User: My target is a ribosomal subunit interface protein from Phycisphaerae: MKIQINYGDVEGSDALAARVTESVESAIGRFEDRVTRVEVHLRDDKQGRSGPDDNRCTMEARPAGEQPFVVEARHSDLYQAVHDCAAKLKRATTRYFERKEEV

My starting nanobody is: QWQLVESGGGLVQAGGSLRLSCTASGFAVSTNGLGWYRQTAGNEREWVALIMKDGSTLYADSVKGRFTISRDNAKNTVYLQMNSLKPEDTAVYYCTAWVKQSPKFVLLYWGQGTPVTVSS

Structure prediction before any mutation:
């Protein structure tokens, strides 16, 4: 399972990368043989925009040979946005593979 | 192509020591963040240690004071020195790297893992 981290307008660091990686692995690591790639996109929406003063985390998971699915979370704390997004990813991925096994 | 190859795993008695090695090819360990994760049977991978580009290190609380991450830039290798090993340290240990692709994104690379068994 490949993990790509796109920092966008957030300042990247090795500590942030390690935290994102741990969150993704904790969420869907048990499905690593059935998911080929996860893309994480980070945004800081505070910068002169009319939107809320939020950090945004988006995670796109690609099941092997299938269309990707996407989850998103926002929080005033970037690490909490990552945590919340990973929790959504866990639920979405679990439901996806449970539904597939029923059929 | 970019690869990480772990070595140094095996069977060791509780209280013993083991040193894991991770050799990178295709990129420099000096310019990328690297780390170690571990996975016990039926569990998720958990973070163990990180060595950053500037040489600073971070550790999981469960290994602080017992494990040391270091690197040898000339050998393009990262090490995990594991001391005072406990049976709960039994896992497959994975080397990871966050390899810069552009100023704005990194890709995560994994090794194939090296098993460590700590017997009582």
């Amino acid at each position: 399972m490949k993990i790509q981290i796109n920092y966008g307008d957030v300042e990247g660091s090795d500590a942030l990368a390690a935290r994102v990686t741990e969150s993704v692995e904790s969420a869907i690591g048990r499905f690593e043989d059935r998911v080929t790639r996860v893309e994480v996109h980070l945004r800081d929406d505070k910068q002169g925009r009319s939107g809320p003063d939020d950090n945004r985390c988006t995670m796109e998971a690609r099941p092997a040979g299938e269309q990707p699915f996407v989850v998103e979370a926002r929080h005033s704390d970037l690490y909490q946005a990552v945590h919340d997004c990973a929790a959504k990813l866990k639920r979405a991925t679990t439901r996806y593979f449970e539904r597939k096994e029923e059929v | 192509q970019w690869q990480l190859v772990e070595s140094g795993g095996g069977l060791v008695q509780a209280g013993g020591s083991l040193r894991l090695s991770c050799t990178a090819s295709g990129f420099a360990v000096s310019t990328n963040g690297l780390g170690w994760y571990r996975q016990t049977a039926g569990n998720e991978r958990e973070w163990v240690a990180l060595i950053m580009k500037d040489g600073s290190t971070l550790y999981a609380d469960s290994v602080k004071g017992r494990f040391t991450i270091s690197r040898d830039n000339a050998k393009n290798t990262v090490y995990l020195q594991m001391n005072s090993l406990k049976p709960e340290d039994t896992a497959v240990y994975y080397c990871t790297a966050w390899v810069k692709q552009s100023p704005k994104f990194v890709l995560l690379y994994w090794g194939q893992g090296t098993p460590v068994t700590v017997s009582s």

How does it sit on the target?

Reply: The binder's CDR3 runs alongside a target strand, with Lys104, Val106 and Leu108 making backbone hydrogen bonds to the target's Tyr7, Ile5 and Ile3. The binder's Trp98, CDR2 and several framework residues meet a helical face that includes Asp14, Ala18 and Thr21. Numbering is sequential along each chain. All structures and outcomes here are computed, not measured.

User: How does Val106Gly affect the bound state?

Reply: It is predicted to destabilise it. The binder's Val106 rests against the target's Ile5 and Tyr7, whereas the mutant cannot be placed reliably. Glycine probably sacrifices that packing and loosens the paired strand.

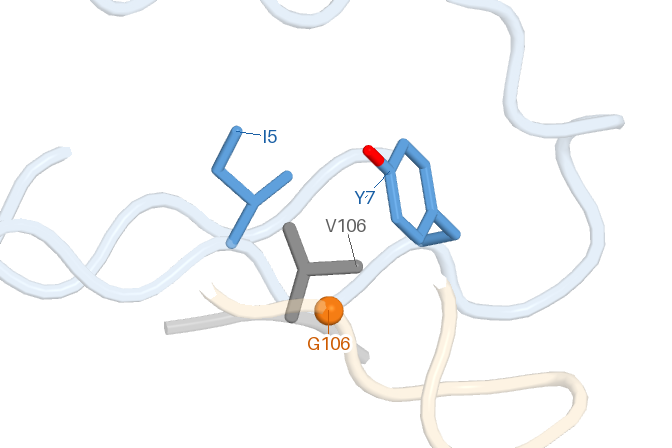
Val106Gly is shown with target Ile5 and Tyr7, with the old side chain gray, the new residue orange and target residues blue. Each close-up shows one of several predicted models, with close polar atoms joined by dashes; the description keeps to bonds found in a majority of the models.

User: Is binding stronger or weaker with Gly33Ser?

Reply: Weaker, by prediction. Gly33 in CDR1 only grazes the target's Asp14, and with serine no dependable binding arrangement emerges. A small polar group may suit this spot poorly, though the contacts do not settle why.

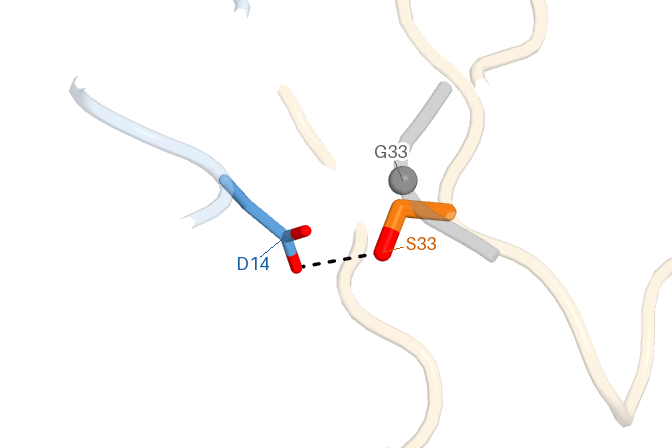
Gly33Ser is shown beside target Asp14.

User: Would ordering Leu50Ile/Phe105Thr give me a better binder?

Reply: Yes, a far better one is predicted, making this the best design so far. In CDR2, position 50 shifts its contact from the target's Asp14 to Ala15 and Ala18. In CDR3, Thr105 still touches the target's Gln4 and hydrogen-bonds to Asn6, which phenylalanine only leaned against. The binder's Trp98 loses its packing against Thr21. A hydroxyl plausibly suits the polar strand, but neither substitution can take sole credit.

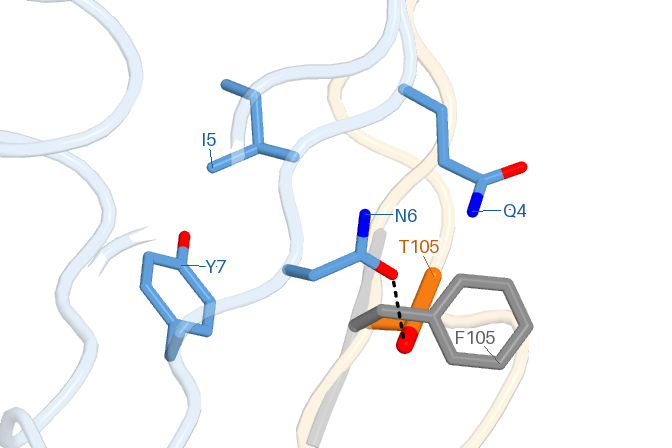
Phe105Thr is shown with target Gln4, Ile5, Asn6 and Tyr7.

User: Is Gly33Met better, worse or the same as the best design so far?

Reply: Better in the predictions, and it is carried forward. Where glycine hardly reached the target's Asp14, methionine lies against Asp14, Ala17 and Ala18, probably filling space over the alanines with its long nonpolar chain. Elsewhere, the binder's Glu44, Arg45 and Trp98 gain contacts, while Tyr37 and Ile50 lose some.

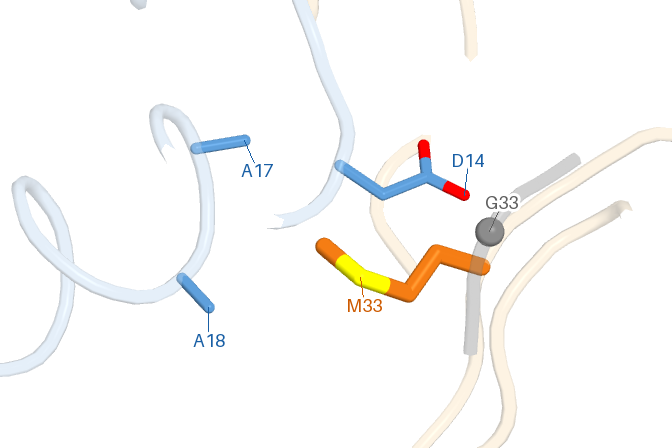
Gly33Met is shown with target Asp14, Ala17 and Ala18.

User: Does Lys53His strengthen the hold on the target?

Reply: No, predicted binding stays roughly where it was, so lysine remains. This CDR2 position keeps its backbone hydrogen bond and packing with the target's Asp14. A new hydrogen bond replaces the salt bridge and may compensate for it.

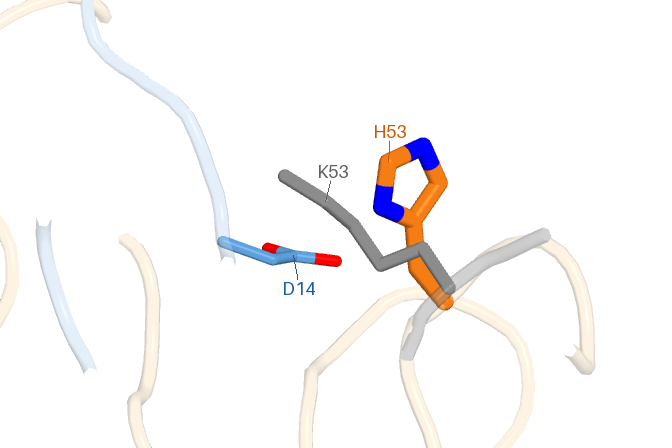
Lys53His is shown beside target Asp14.

User: What does Thr105Val do to the bound state?

Reply: The modelled complex is destabilised. Valine retains contact with the target's Gln4 but lacks the hydroxyl that bonds to Asn6, a likely cause given the similar shapes. The binder also loses Arg45's packing against Glu32 and Trp110's hydrogen bond to the Met1 backbone.

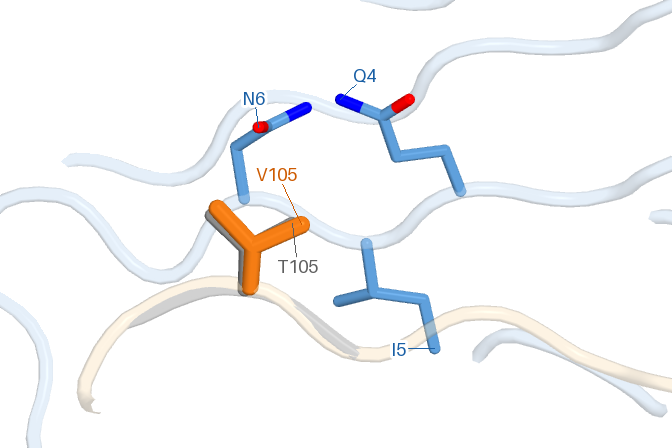
Thr105Val is shown with target Gln4, Ile5 and Asn6.

User: Pick the word for binding with Thr105Ile: stronger or weaker?

Reply: Weaker, as computed. Isoleucine also touches the target's Gln4 without bonding to Asn6. Extra hydrocarbon apparently cannot replace that polar link, so threonine stays.

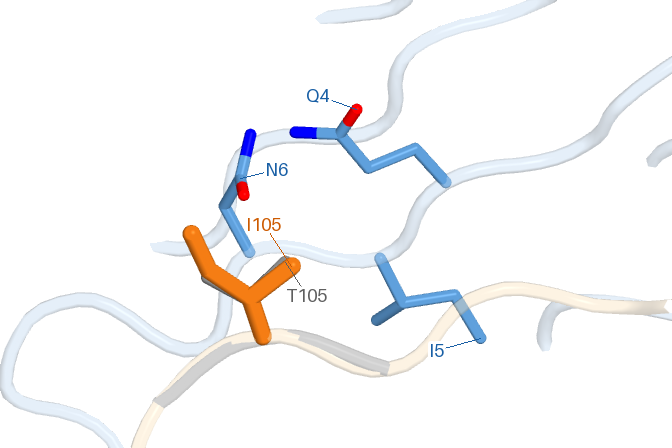
Thr105Ile is shown with target Gln4, Ile5 and Asn6.

User: Would Trp98Leu/Leu107His be a better binder than I have now?

Reply: No, it is predicted to be far worse. In CDR3, Trp98 touches and hydrogen-bonds to the target's Thr21, while Leu107 meets Gln4. The mutant has no trustworthy placement. Losing the large ring could matter, but the two effects cannot be separated here.

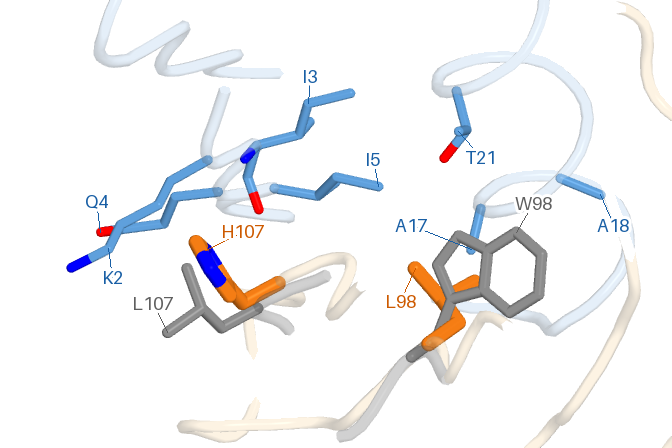
Trp98Leu/Leu107His is laid onto the earlier design's pose, near target residues including Gln4, Ala17 and Thr21.

User: How does Met33Gln/Lys53Ser compare with the best design so far?

Reply: It is predicted to bind worse. Gln33 touches the target's Asp14 and hydrogen-bonds to its backbone, but gives up methionine's contacts with Ala17 and Ala18. Ser53 trades lysine's salt bridge and packing with Asp14 for a hydrogen bond. From this pair alone, either could be responsible.

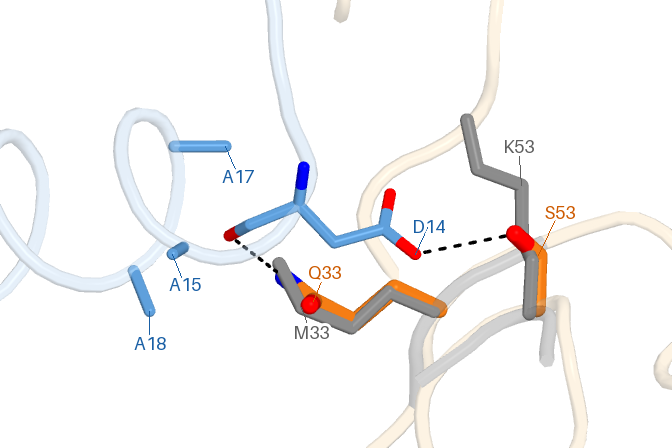
Met33Gln/Lys53Ser is shown with target Asp14, Ala15, Ala17 and Ala18.

User: Does Lys104Ile/Leu108Glu strengthen binding?

Reply: No, predicted binding gets much weaker. Besides pairing with the target's backbone, Lys104 touches and hydrogen-bonds to its Gly8, and Leu108 nestles against its Ile3 and Thr21. How the mutant sits is uncertain. A charge beside nonpolar Ile3 and the loss of lysine's contacts could each be costly.

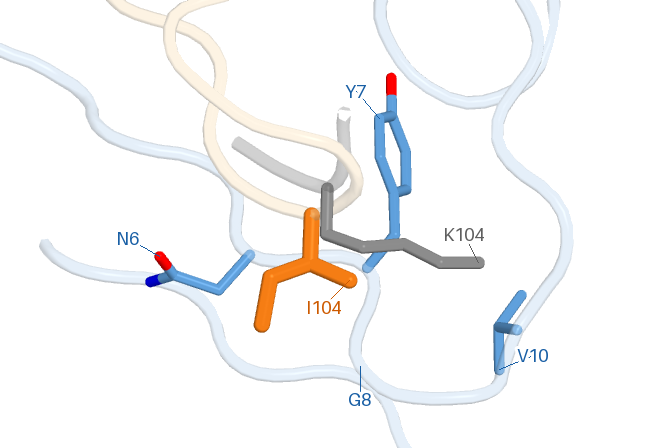
Lys104Ile is laid onto the earlier design's pose, with target Asn6, Tyr7, Gly8 and Val10.

User: How would you characterise the effect of Lys53Ser alone?

Reply: The computed bound state is essentially unaltered, and lysine stays. Serine keeps the backbone hydrogen bond to the target's Asp14 and adds another, so the salt bridge seems dispensable. This points to Met33Gln as the harmful half of the earlier pair.

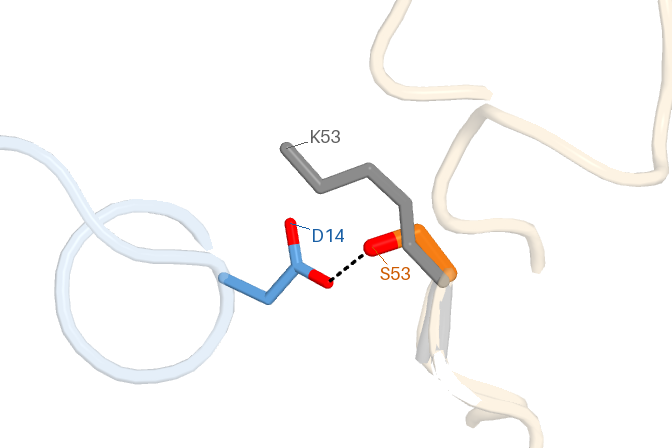
Lys53Ser is shown beside target Asp14.

User: Stronger or weaker with Lys53His/Lys104Trp?

Reply: Much weaker, by prediction. His53 engages the target's Asp14 as it did alone, when it made little difference, which implicates Trp104. Tryptophan preserves backbone pairing with the target's Tyr7 but loses the hydrogen bond and packing at Gly8. Slender lysine probably fits this loop better than a bulky ring.

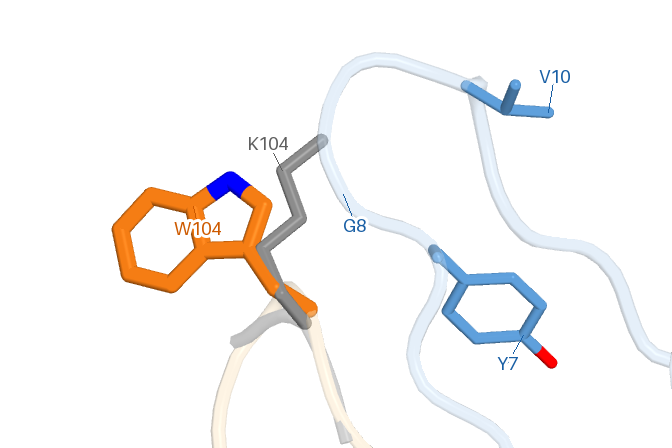
Lys104Trp is shown with target Tyr7, Gly8 and Val10.

User: Would ordering Trp98Met get me a better binder?

Reply: No, a far worse one is expected, with no reliable position on the target. Methionine is hydrophobic too, but probably cannot reproduce tryptophan's broad, rigid surface or its hydrogen bond to the target's Thr21.

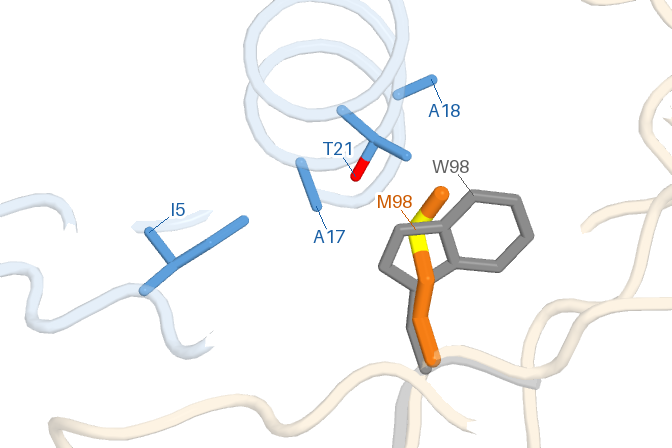
Trp98Met is shown with target Ile5, Ala17, Ala18 and Thr21.

User: Is Gln101Asp better, worse or the same?

Reply: About the same in the predictions, so it is not kept. Neither residue at this CDR3 position touches the target consistently. The binder's Trp47 gains contact with the target's Glu22, without evident benefit.

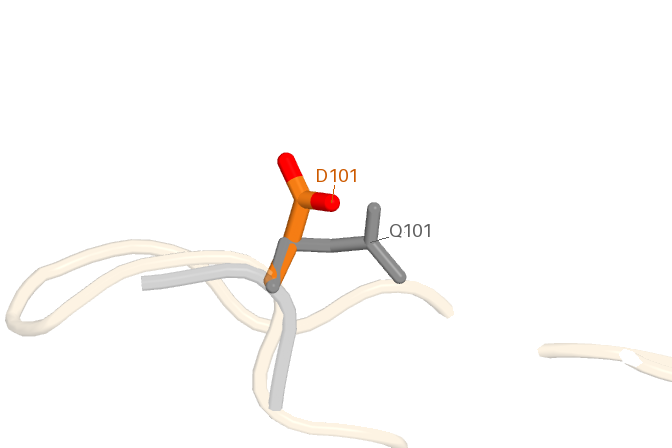
Gln101Asp is shown with no target residue close enough to draw.

User: Does Leu108Val tighten the binder's hold?

Reply: Yes, predicted binding strengthens, and this becomes the best design so far. Valine keeps the backbone bond and packing with the target's Ile3 but no longer reaches Thr21, while framework Trp47 gains contact with the target's Glu22. The contacts alone do not explain the gain; valine's preference for strand conformations may help.

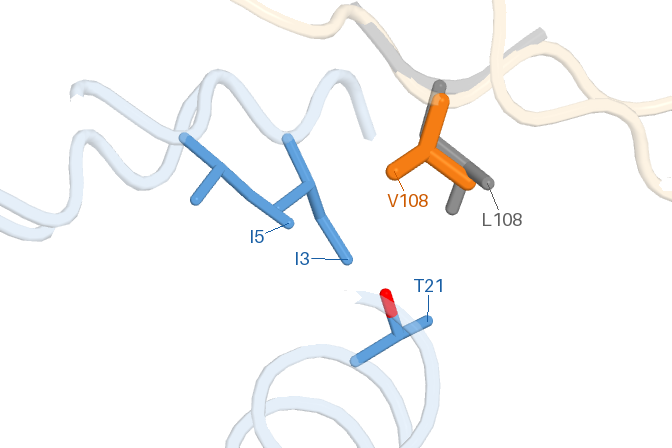
Leu108Val is shown with target Ile3, Ile5 and Thr21.

User: What is the impact of Thr105Tyr on the bound state?

Reply: It is predicted to be destabilising. Tyrosine lies against the target's Gln4 and Asn6 without threonine's hydrogen bond, and the binder's Lys104 loses its contacts with Gly8. Tyrosine's hydroxyl presumably sits too far out to do the same job.

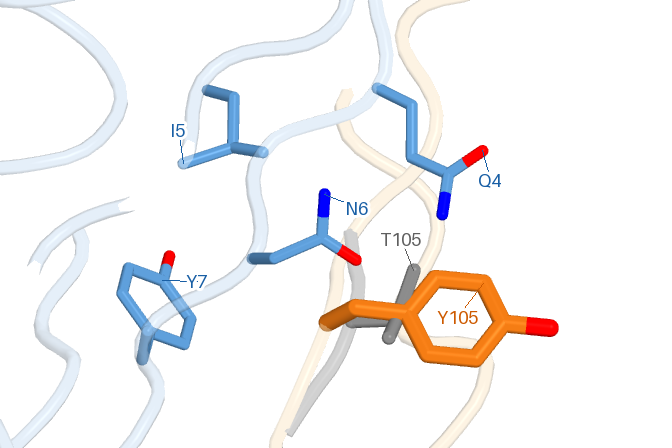
Thr105Tyr is shown with target Gln4, Ile5, Asn6 and Tyr7.

User: Which design ranks highest overall?

Reply: The Gly33Met/Leu50Ile/Phe105Thr/Leu108Val mutant, which has a confidently modelled interface and is predicted to bind far better than the start: QWQLVESGGGLVQAGGSLRLSCTASGFAVSTNMLGWYRQTAGNEREWVAIIMKDGSTLYADSVKGRFTISRDNAKNTVYLQMNSLKPEDTAVYYCTAWVKQSPKTVLVYWGQGTPVTVSS

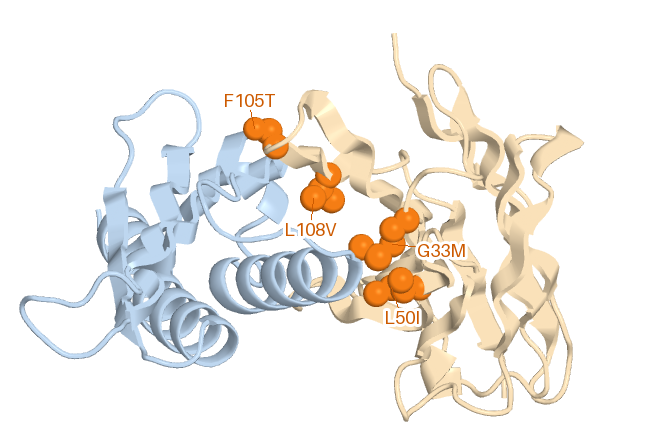
The whole final complex is shown with the target pale blue, the binder pale orange and side chains that differ from the start as orange spheres.

User: What does this target want from a binder?

Reply: The predictions favour a CDR3 that pairs its backbone with the target's Ile3, Ile5 and Tyr7. Along it, they prefer valines at 106 and 108, threonine at 105 to hydrogen-bond with the target's Asn6, and lysine at 104 to reach its Gly8.

Against the target's helix, they favour tryptophan at binder position 98, bonding to Thr21, and long, nonpolar methionine at 33, covering Ala17 and Ala18. Framework Glu44 and Arg45 add polar links to the target's Ser26 and Glu32. Binder position 53 accepts lysine, histidine or serine, and 101 tolerates aspartate, while Ile50's own contribution is unresolved.

They disfavour glycine at 106, serine or glutamine at 33, tryptophan at 104, replacing Trp98, and side chains at 105 that lose the Asn6 bond. Glutamate at 108 is also suspect, though it appears only alongside another substitution.